User: The target is oligoribonuclease: MSKLDNQNLIWIDLEMTGLDPEKERIIEVATIVTDKDLNILAEGPVLTVHQSNDLLNKMSDWCIKTHTENGLIERVKQSKLTERAVELQTIDFLKQWVPKGASPICGNSVAQDKRFLYKYMPDLADYFHYRHLDVSTLKELARRWKPDMLNAFNKKNTHLALDDIRESIEELKFYRTHFINLEK
The starting minibinder is: RKLTKEEREDIARSLRYFMYQNQDEFDDAIFESGNVDDPELRFEYMYDIFSPFFEFYKEELERYQ

Structure prediction before any mutation:
Amino acid sequence: MSKLDNQNLIWIDLEMTGLDPEKERIIEVATIVTDKDLNILAEGPVLTVHQSNDLLNKMSDWCIKTHTENGLIERVKQSKLTERAVELQTIDFLKQWVPKGASPICGNSVAQDKRFLYKYMPDLADYFHYRHLDVSTLKELARRWKPDMLNAFNKKNTHLALDDIRESIEELKFYRTHFINLEK
Amino acid sequence: RKLTKEEREDIARSLRYFMYQNQDEFDDAIFESGNVDDPELRFEYMYDIFSPFFEFYKEELERYQ
Repeated sequence: MSKLDNQNLIWIDLEMTGLDPEKERIIEVATIVTDKDLNILAEGPVLTVHQSNDLLNKMSDWCIKTHTENGLIERVKQSKLTERAVELQTIDFLKQWVPKGASPICGNSVAQDKRFLYKYMPDLADYFHYRHLDVSTLKELARRWKPDMLNAFNKKNTHLALDDIRESIEELKFYRTHFINLEK
Repeated sequence: RKLTKEEREDIARSLRYFMYQNQDEFDDAIFESGNVDDPELRFEYMYDIFSPFFEFYKEELERYQ
């Protein structure tokens, strides 16, 4: 029935009202589960967190511009989901595929996402193993050790949550083929 | 004419967010600019990334001391 497997990987993307978790809040959470070979097993719900108009109006002007242009501000205002509800619904999806504590947090630059999760969604933060699978780490190595290979990967999608996650997965697949060279 | 404290803070927070939002493009442009011999092409790579931000804050930047 379910494909519960301790080697499955949880890919996550957050949208926030800014970069400082002391002042800013989570406004959207999306997840994808892959197997160990990076095949997508399930795409999780894209969940928008309701935040007050007072909070949204305190965003910087560029951040307001960005989230207005992509429609996220309107979805935040219309959402009936609290941070806790989004956290629980995300965990309910993940537990069908990955045992608690089995997967590192996967994505690009995931330390920033983890800072917000520790503060505002601590049960979701604790659902991950403490390690990170940060695709940007491989990008930093590729930039230094095989820069010509890095120029071949140019496909960047829009800033839509599931599309950003899919792009991170494709980036890791690219590095697996062209940088890591698992073949003997 | 001086920007208020609030205006300077807004631009600073926006710049940090803009750079985070575009970090792959910035890193790629910095790397590519170091690999070309033409200084004007190196400048153009960096300018093209920042230009949407500069345009958005054009009036504020003209008032900055």
Where does it sit?

Expert: All structures and binding outcomes here are computed, not measured. Binder helix 1 supplies most contacts. Its D10, R13 and S14 meet the target stretch from K58 to W62, its Y17, F18 and Y20 gather around target L19 and W62, and its D24, D27 and D28 form salt bridges with target K139 or R143. From helix 2, binder F53 and F56 also cover target W62.

User: What does R13E+S14E+F18Y+Y20F do?

Expert: Predicted binding is much weaker, with no reliable placement of the binder. Originally, binder R13 pairs with target E24, and binder S14 hydrogen-bonds to target S60. Glutamates may be repelled by target E24 and D61, though no substitution is isolated. The start remains the baseline.

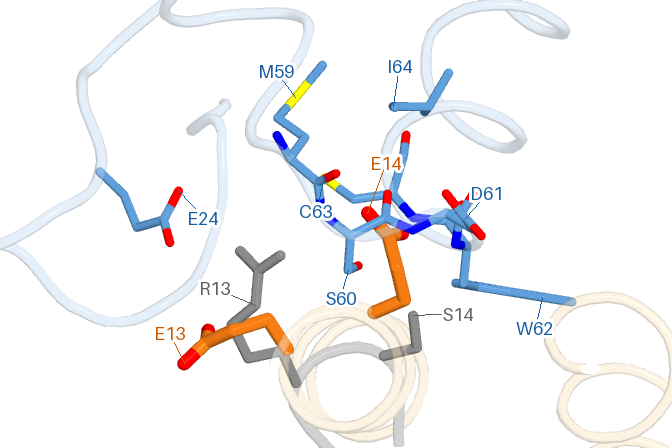
S14E and R13E laid onto the earlier pose near target E24, S60 and W62, with old side chains gray, new ones orange and target residues blue. These views use one predicted model apiece and draw its polar contacts as dashes; a bond that most other predictions lack is treated as absent in the text.

User: How about R16M+Q21I+D28E+F56Q?

Expert: Predicted affinity falls sharply, and the pose is uncertain. Isoleucine cannot make binder Q21's hydrogen bond to target W62, and glutamine lacks the ring that binder F56 lays against target D61, W62 and K65. Either loss could matter, as could lengthening binder D28.

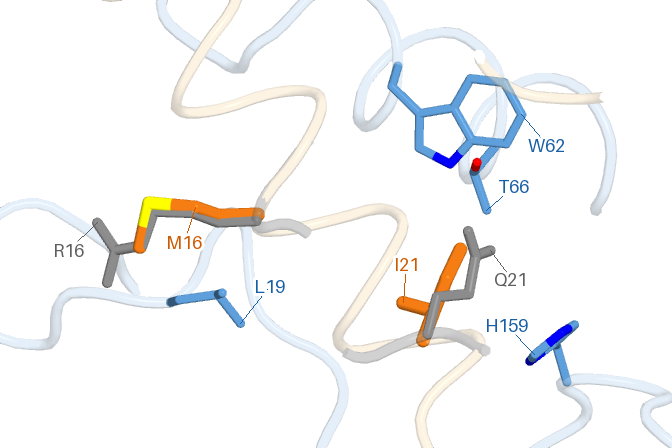
Q21I and R16M near target L19, W62, T66 and H159.

User: And Y17E+F31I+P52M?

Expert: This is expected to hurt badly, leaving no dependable pose. Binder Y17 nestles among target L19, W62, C63 and T66, and burying a charge in that largely nonpolar patch is a plausible cause.

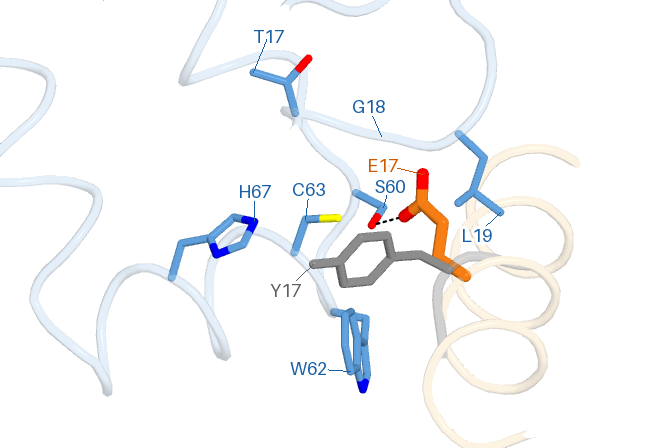
Y17E beside target L19, W62 and C63.

User: What happens with E9D+Y17F+Q23R?

Expert: Predicted binding is stronger, and this candidate becomes the baseline. Binder F17 keeps a ring against target L19 and C63 and adds target G18, so shedding the hydroxyl may suit the patch. Binder R23 hydrogen-bonds to target S109 as glutamine did, while binder position 9 stays off the interface. Credit cannot be divided among them.

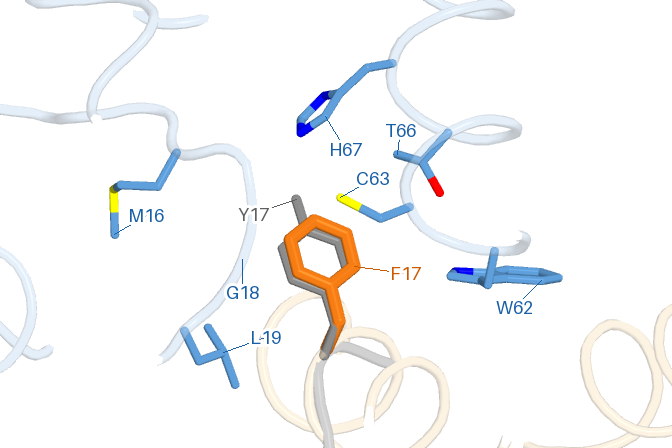
Y17F among target G18, L19, W62 and C63.

User: What about F26V+F31W+I49A+E60Y?

Expert: Predicted affinity rises, so these carry forward. Binder F31 rests on target P147 in the baseline, whereas W31 lies against target R143 and R144. A broad indole stacks well with arginine, which may explain the gain. The other substituted positions make no lasting target contact here, but could act indirectly.

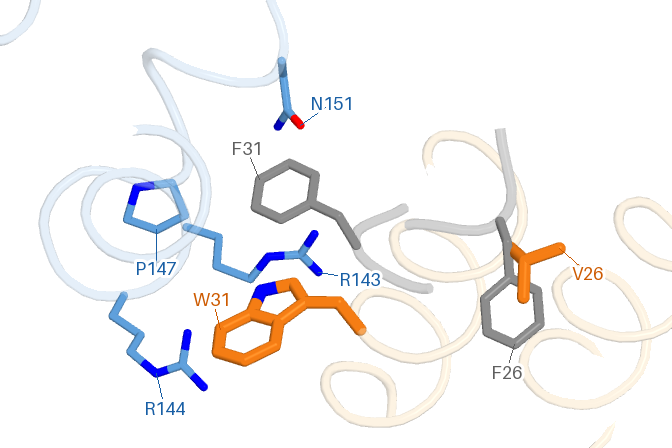
F31W and F26V with target R143, R144 and P147.

User: How does F18Y+N22S+F53P fare?

Expert: It is predicted to weaken binding greatly, and no trustworthy pose emerges. Binder F18 leans on target W62, which binder F53 only grazes. Proline lacks the backbone NH that a helix needs, so it may distort helix 2.

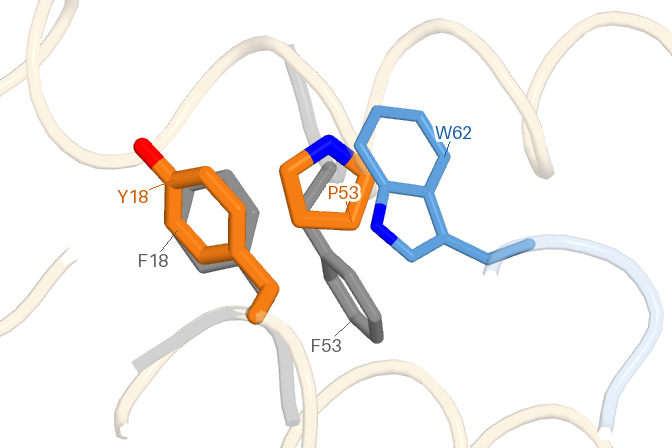
F18Y and F53P around target W62.

User: And Q21K+G34S+E40K+E44Q?

Expert: Predicted binding is weaker. Binder Q21 hydrogen-bonds to target W62 and touches target T66 and H159; lysine exchanges these contacts for a salt bridge to target E15. That pairing may not repay the cost of stripping water from the charges, although the substitutions outside the interface could also contribute.

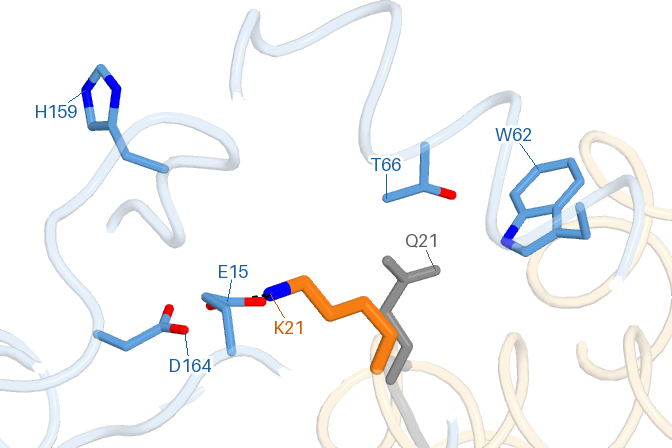
Q21K near target E15, W62, T66 and H159.

User: What does D10E+R16G+F17V+D28K give?

Expert: Predicted affinity falls. Binder V17 no longer reaches target G18 and L19, and binder K28 forfeits salt bridges to target K139 and R143. Both losses plausibly count, and glycine may loosen helix 1. Binder E10 keeps the aspartate's contacts.

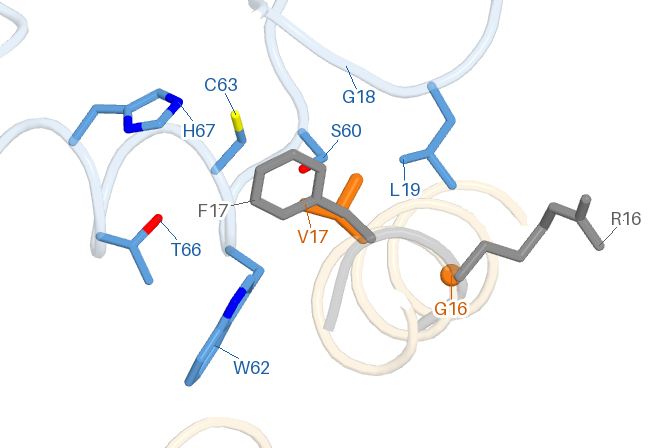
F17V and R16G beside target G18, L19, W62 and C63.

User: What of F18Y+F53G+Y57F?

Expert: Expected binding is far weaker. Binder Y18 still lies on target W62, and binder position 53 only brushes it before and after, so these contacts explain little. Glycine may destabilize helix 2; binder D10 also loses its packing against target S60 and D61.

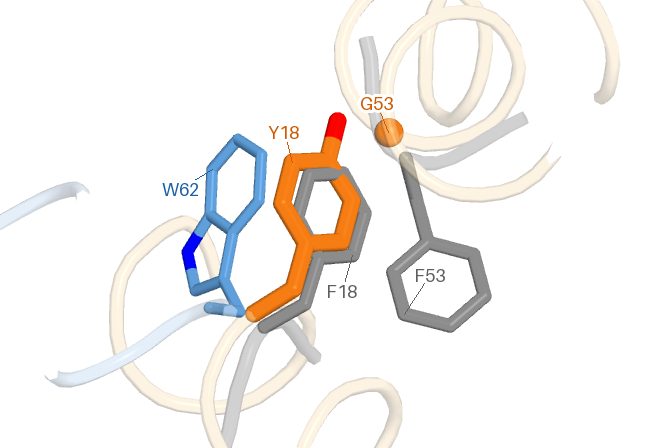
F18Y and F53G next to target W62.

User: How about D10S+R13Q+F17W?

Expert: Predicted affinity drops steeply. Binder S10 and Q13 give up hydrogen bonds to the backbone of target D61 and K58, respectively. Binder W17 touches the same residues as phenylalanine, so lost anchoring seems the likelier cause, though crowding by the larger ring remains possible.

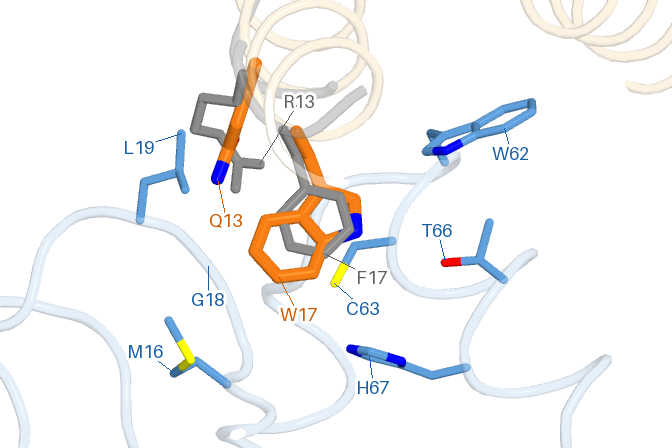
F17W and R13Q with target G18, L19, W62 and C63.

User: And F18Y+Q21S?

Expert: Predicted binding is essentially unchanged, and the baseline stays. Binder Y18 retains contact with target W62, while binder S21 loses glutamine's contacts with target W62, T66 and H159. Unless the effects cancel, those contacts are dispensable, and F18Y alone probably does not explain the earlier drops.

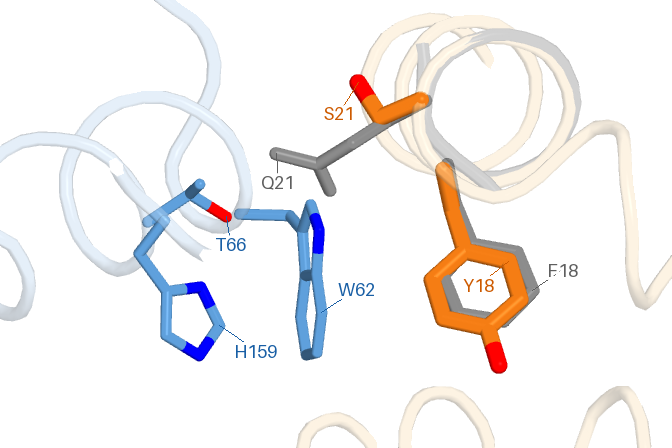
Q21S and F18Y near target W62, T66 and H159.

User: What does R16Q+V36T do?

Expert: It is expected to help, and both substitutions join the baseline. Binder position 16 skims target L19 either way, and binder loop position 36 has no persistent contact. Elsewhere, binder F17 gains target H67, and binder S14 and Q21 add hydrogen bonds to target D61's backbone and T66, while binder Y20 loses target S109. A small shift in seating may be responsible.

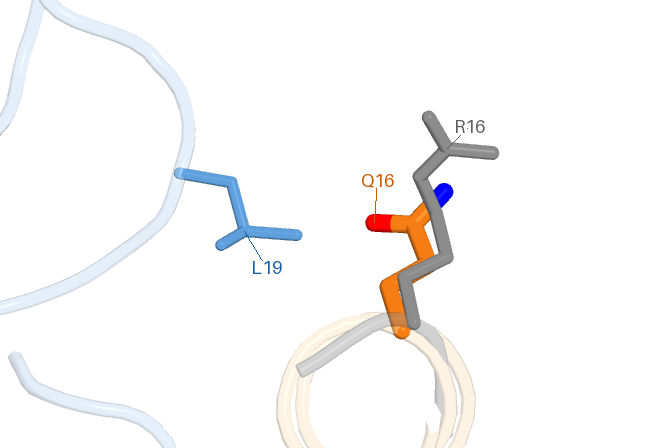
R16Q beside target L19.

User: What happens with R13N+E25M+D28N+F56M?

Expert: Modelled binding weakens greatly. Binder N13 loses the hydrogen bond to target K58's backbone, binder M25 the one to target N157, and binder N28 the salt bridges to target K139 and R143. Binder M56 keeps phenylalanine's partners, which points toward the polar losses.

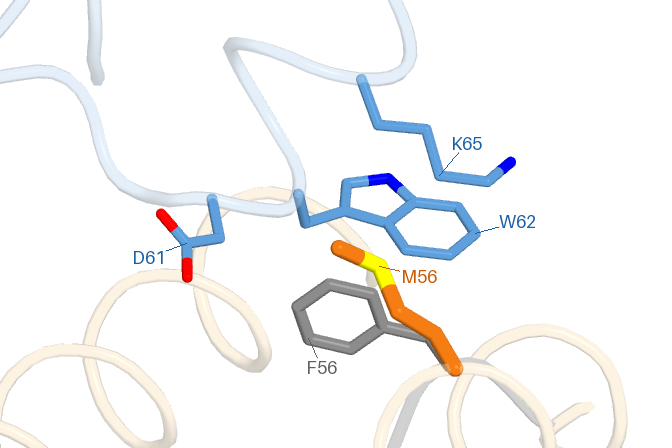
F56M against target D61, W62 and K65.

User: And F17R+D28K+F56W+Y60V?

Expert: A large fall in affinity is predicted, with no convincing pose. Arginine puts a charge where binder F17 meets target L19 and W62, and lysine replaces the acid facing positive target K139 and R143. Either mismatch could be costly.

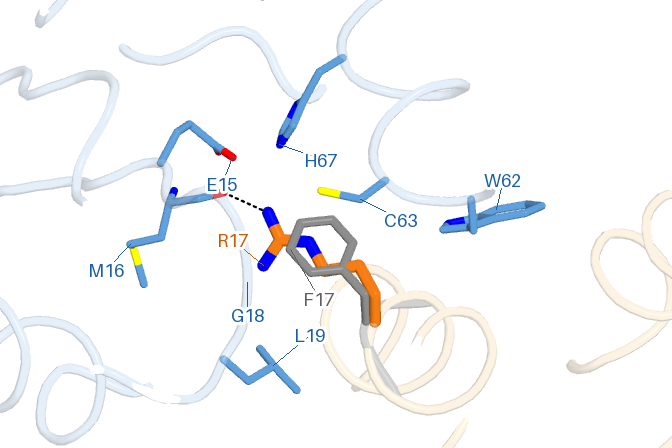
F17R among target G18, L19, W62 and H67.

User: How does D10N+D28N+F53Y fare?

Expert: This is predicted to weaken binding. Binder N10 replaces a like-charge encounter with target D61 by a hydrogen bond, which looks favorable. However, binder N28 loses its salt bridges, and binder Y53 and F17 ease away from target W62, probably outweighing any benefit.

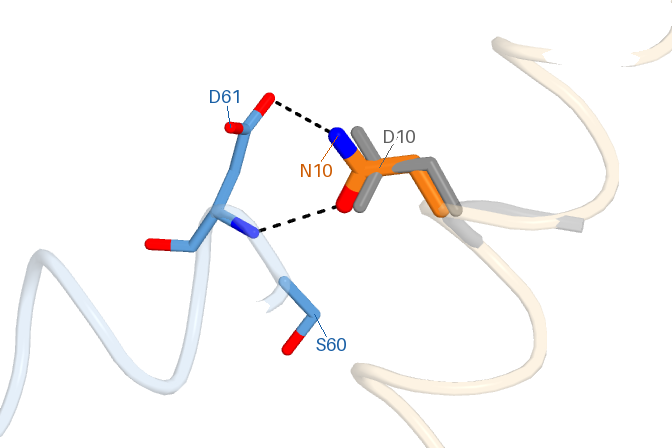
D10N beside target S60 and D61.

User: What about F54L+Y57L+Y64V?

Expert: Predicted binding is stronger, making this candidate the baseline. These binder helix 2 positions have no stable target contact before or after, so contacts do not explain the gain. Smaller aliphatic side chains might alter the binder's own packing.

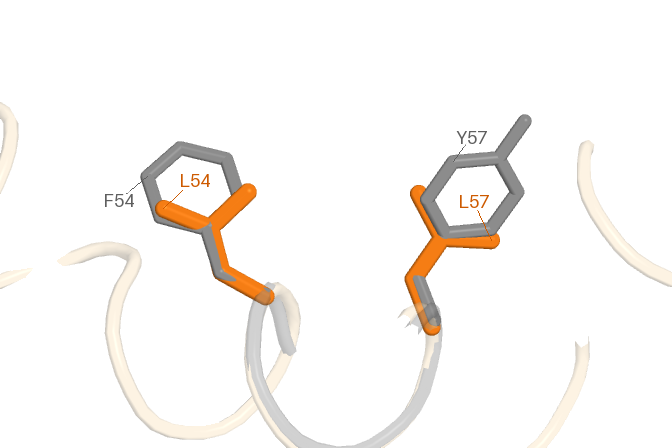
F54L and Y57L, with no target residue near enough to draw.

User: And Q21K+F56W?

Expert: The pair is expected to hurt. Binder K21 gains a salt bridge to target E15 but loses hydrogen bonds to target W62 and T66. Binder W56 adds a hydrogen bond to target D61, while binder F53 comes off target W62. The new contacts may not compensate for the disturbed fit.

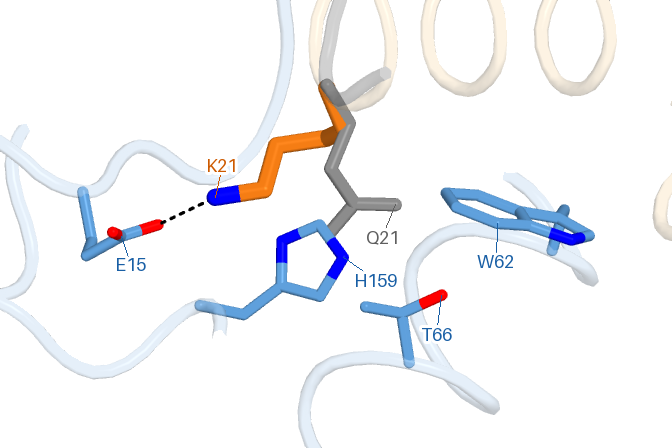
Q21K with target E15, W62, T66 and H159.

User: What does Q21H+F56W give?

Expert: Predicted affinity falls. Binder H21 still touches target T66 and H159 but lacks glutamine's hydrogen bonds. Binder W56 again bonds to target D61, and binder F53 again leaves target W62. Since serine seems tolerated at binder position 21, the shared F56W is a suspect, though it is never isolated.

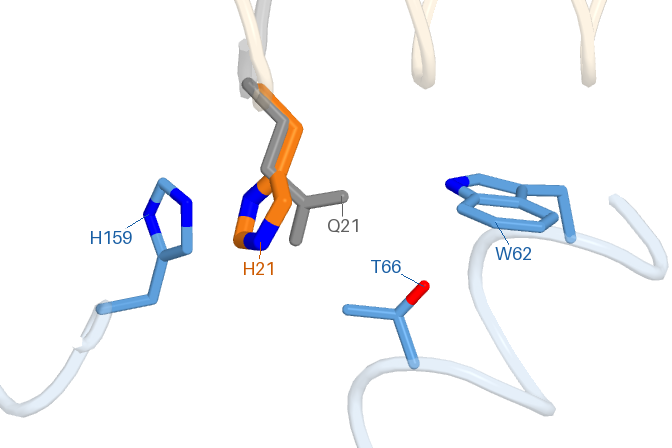
Q21H near target W62, T66 and H159.

User: Which design is best overall, and what does this target want?

Expert: The best candidate carries E9D+R16Q+Y17F+Q23R+F26V+F31W+V36T+I49A+F54L+Y57L+E60Y+Y64V, and its predicted binding is far stronger than the start's, with a confidently modelled interface.
Its sequence is: RKLTKEERDDIARSLQFFMYQNRDEVDDAIWESGNTDDPELRFEYMYDAFSPFLEFLKEYLERVQ

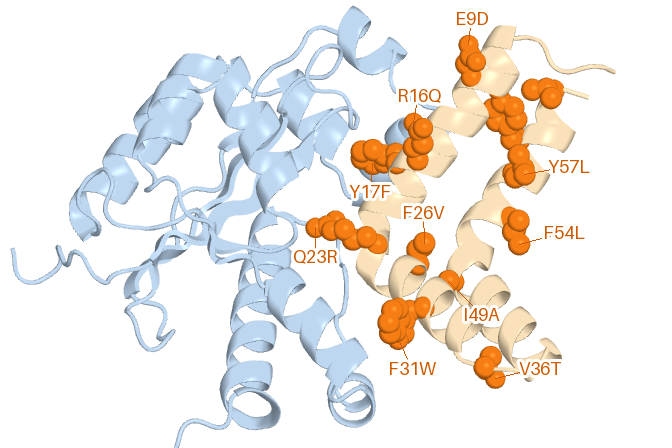
The whole final complex, with the target pale blue, the binder pale orange and side chains that differ from the start as orange spheres.

Because substitutions come in groups, individual preferences are inferences. The predictions favor an aromatic center: binder F17 against target G18, L19, W62, C63 and H67, binder Y20 on target L19, and binder F18, F53 and F56 around target W62. Beside it, they favor hydrogen bonds from binder D10, R13 and S14 to the target backbone between K58 and W62.

At the target's basic patch, they favor acids at binder positions 24 and 28, pairing with target K139, K155 and R143, and a broad ring at binder position 31 against target R143 and R144. Binder R23 suits target N108 and S109, and binder position 21 appears to accept glutamine or serine.

The predictions disfavor candidates that put a charge or a small side chain at binder position 17, replace binder R13 or D28, put proline or glycine at binder position 53, or carry Q21K or F56W. An added salt bridge or hydrogen bond does not by itself mean stronger predicted binding.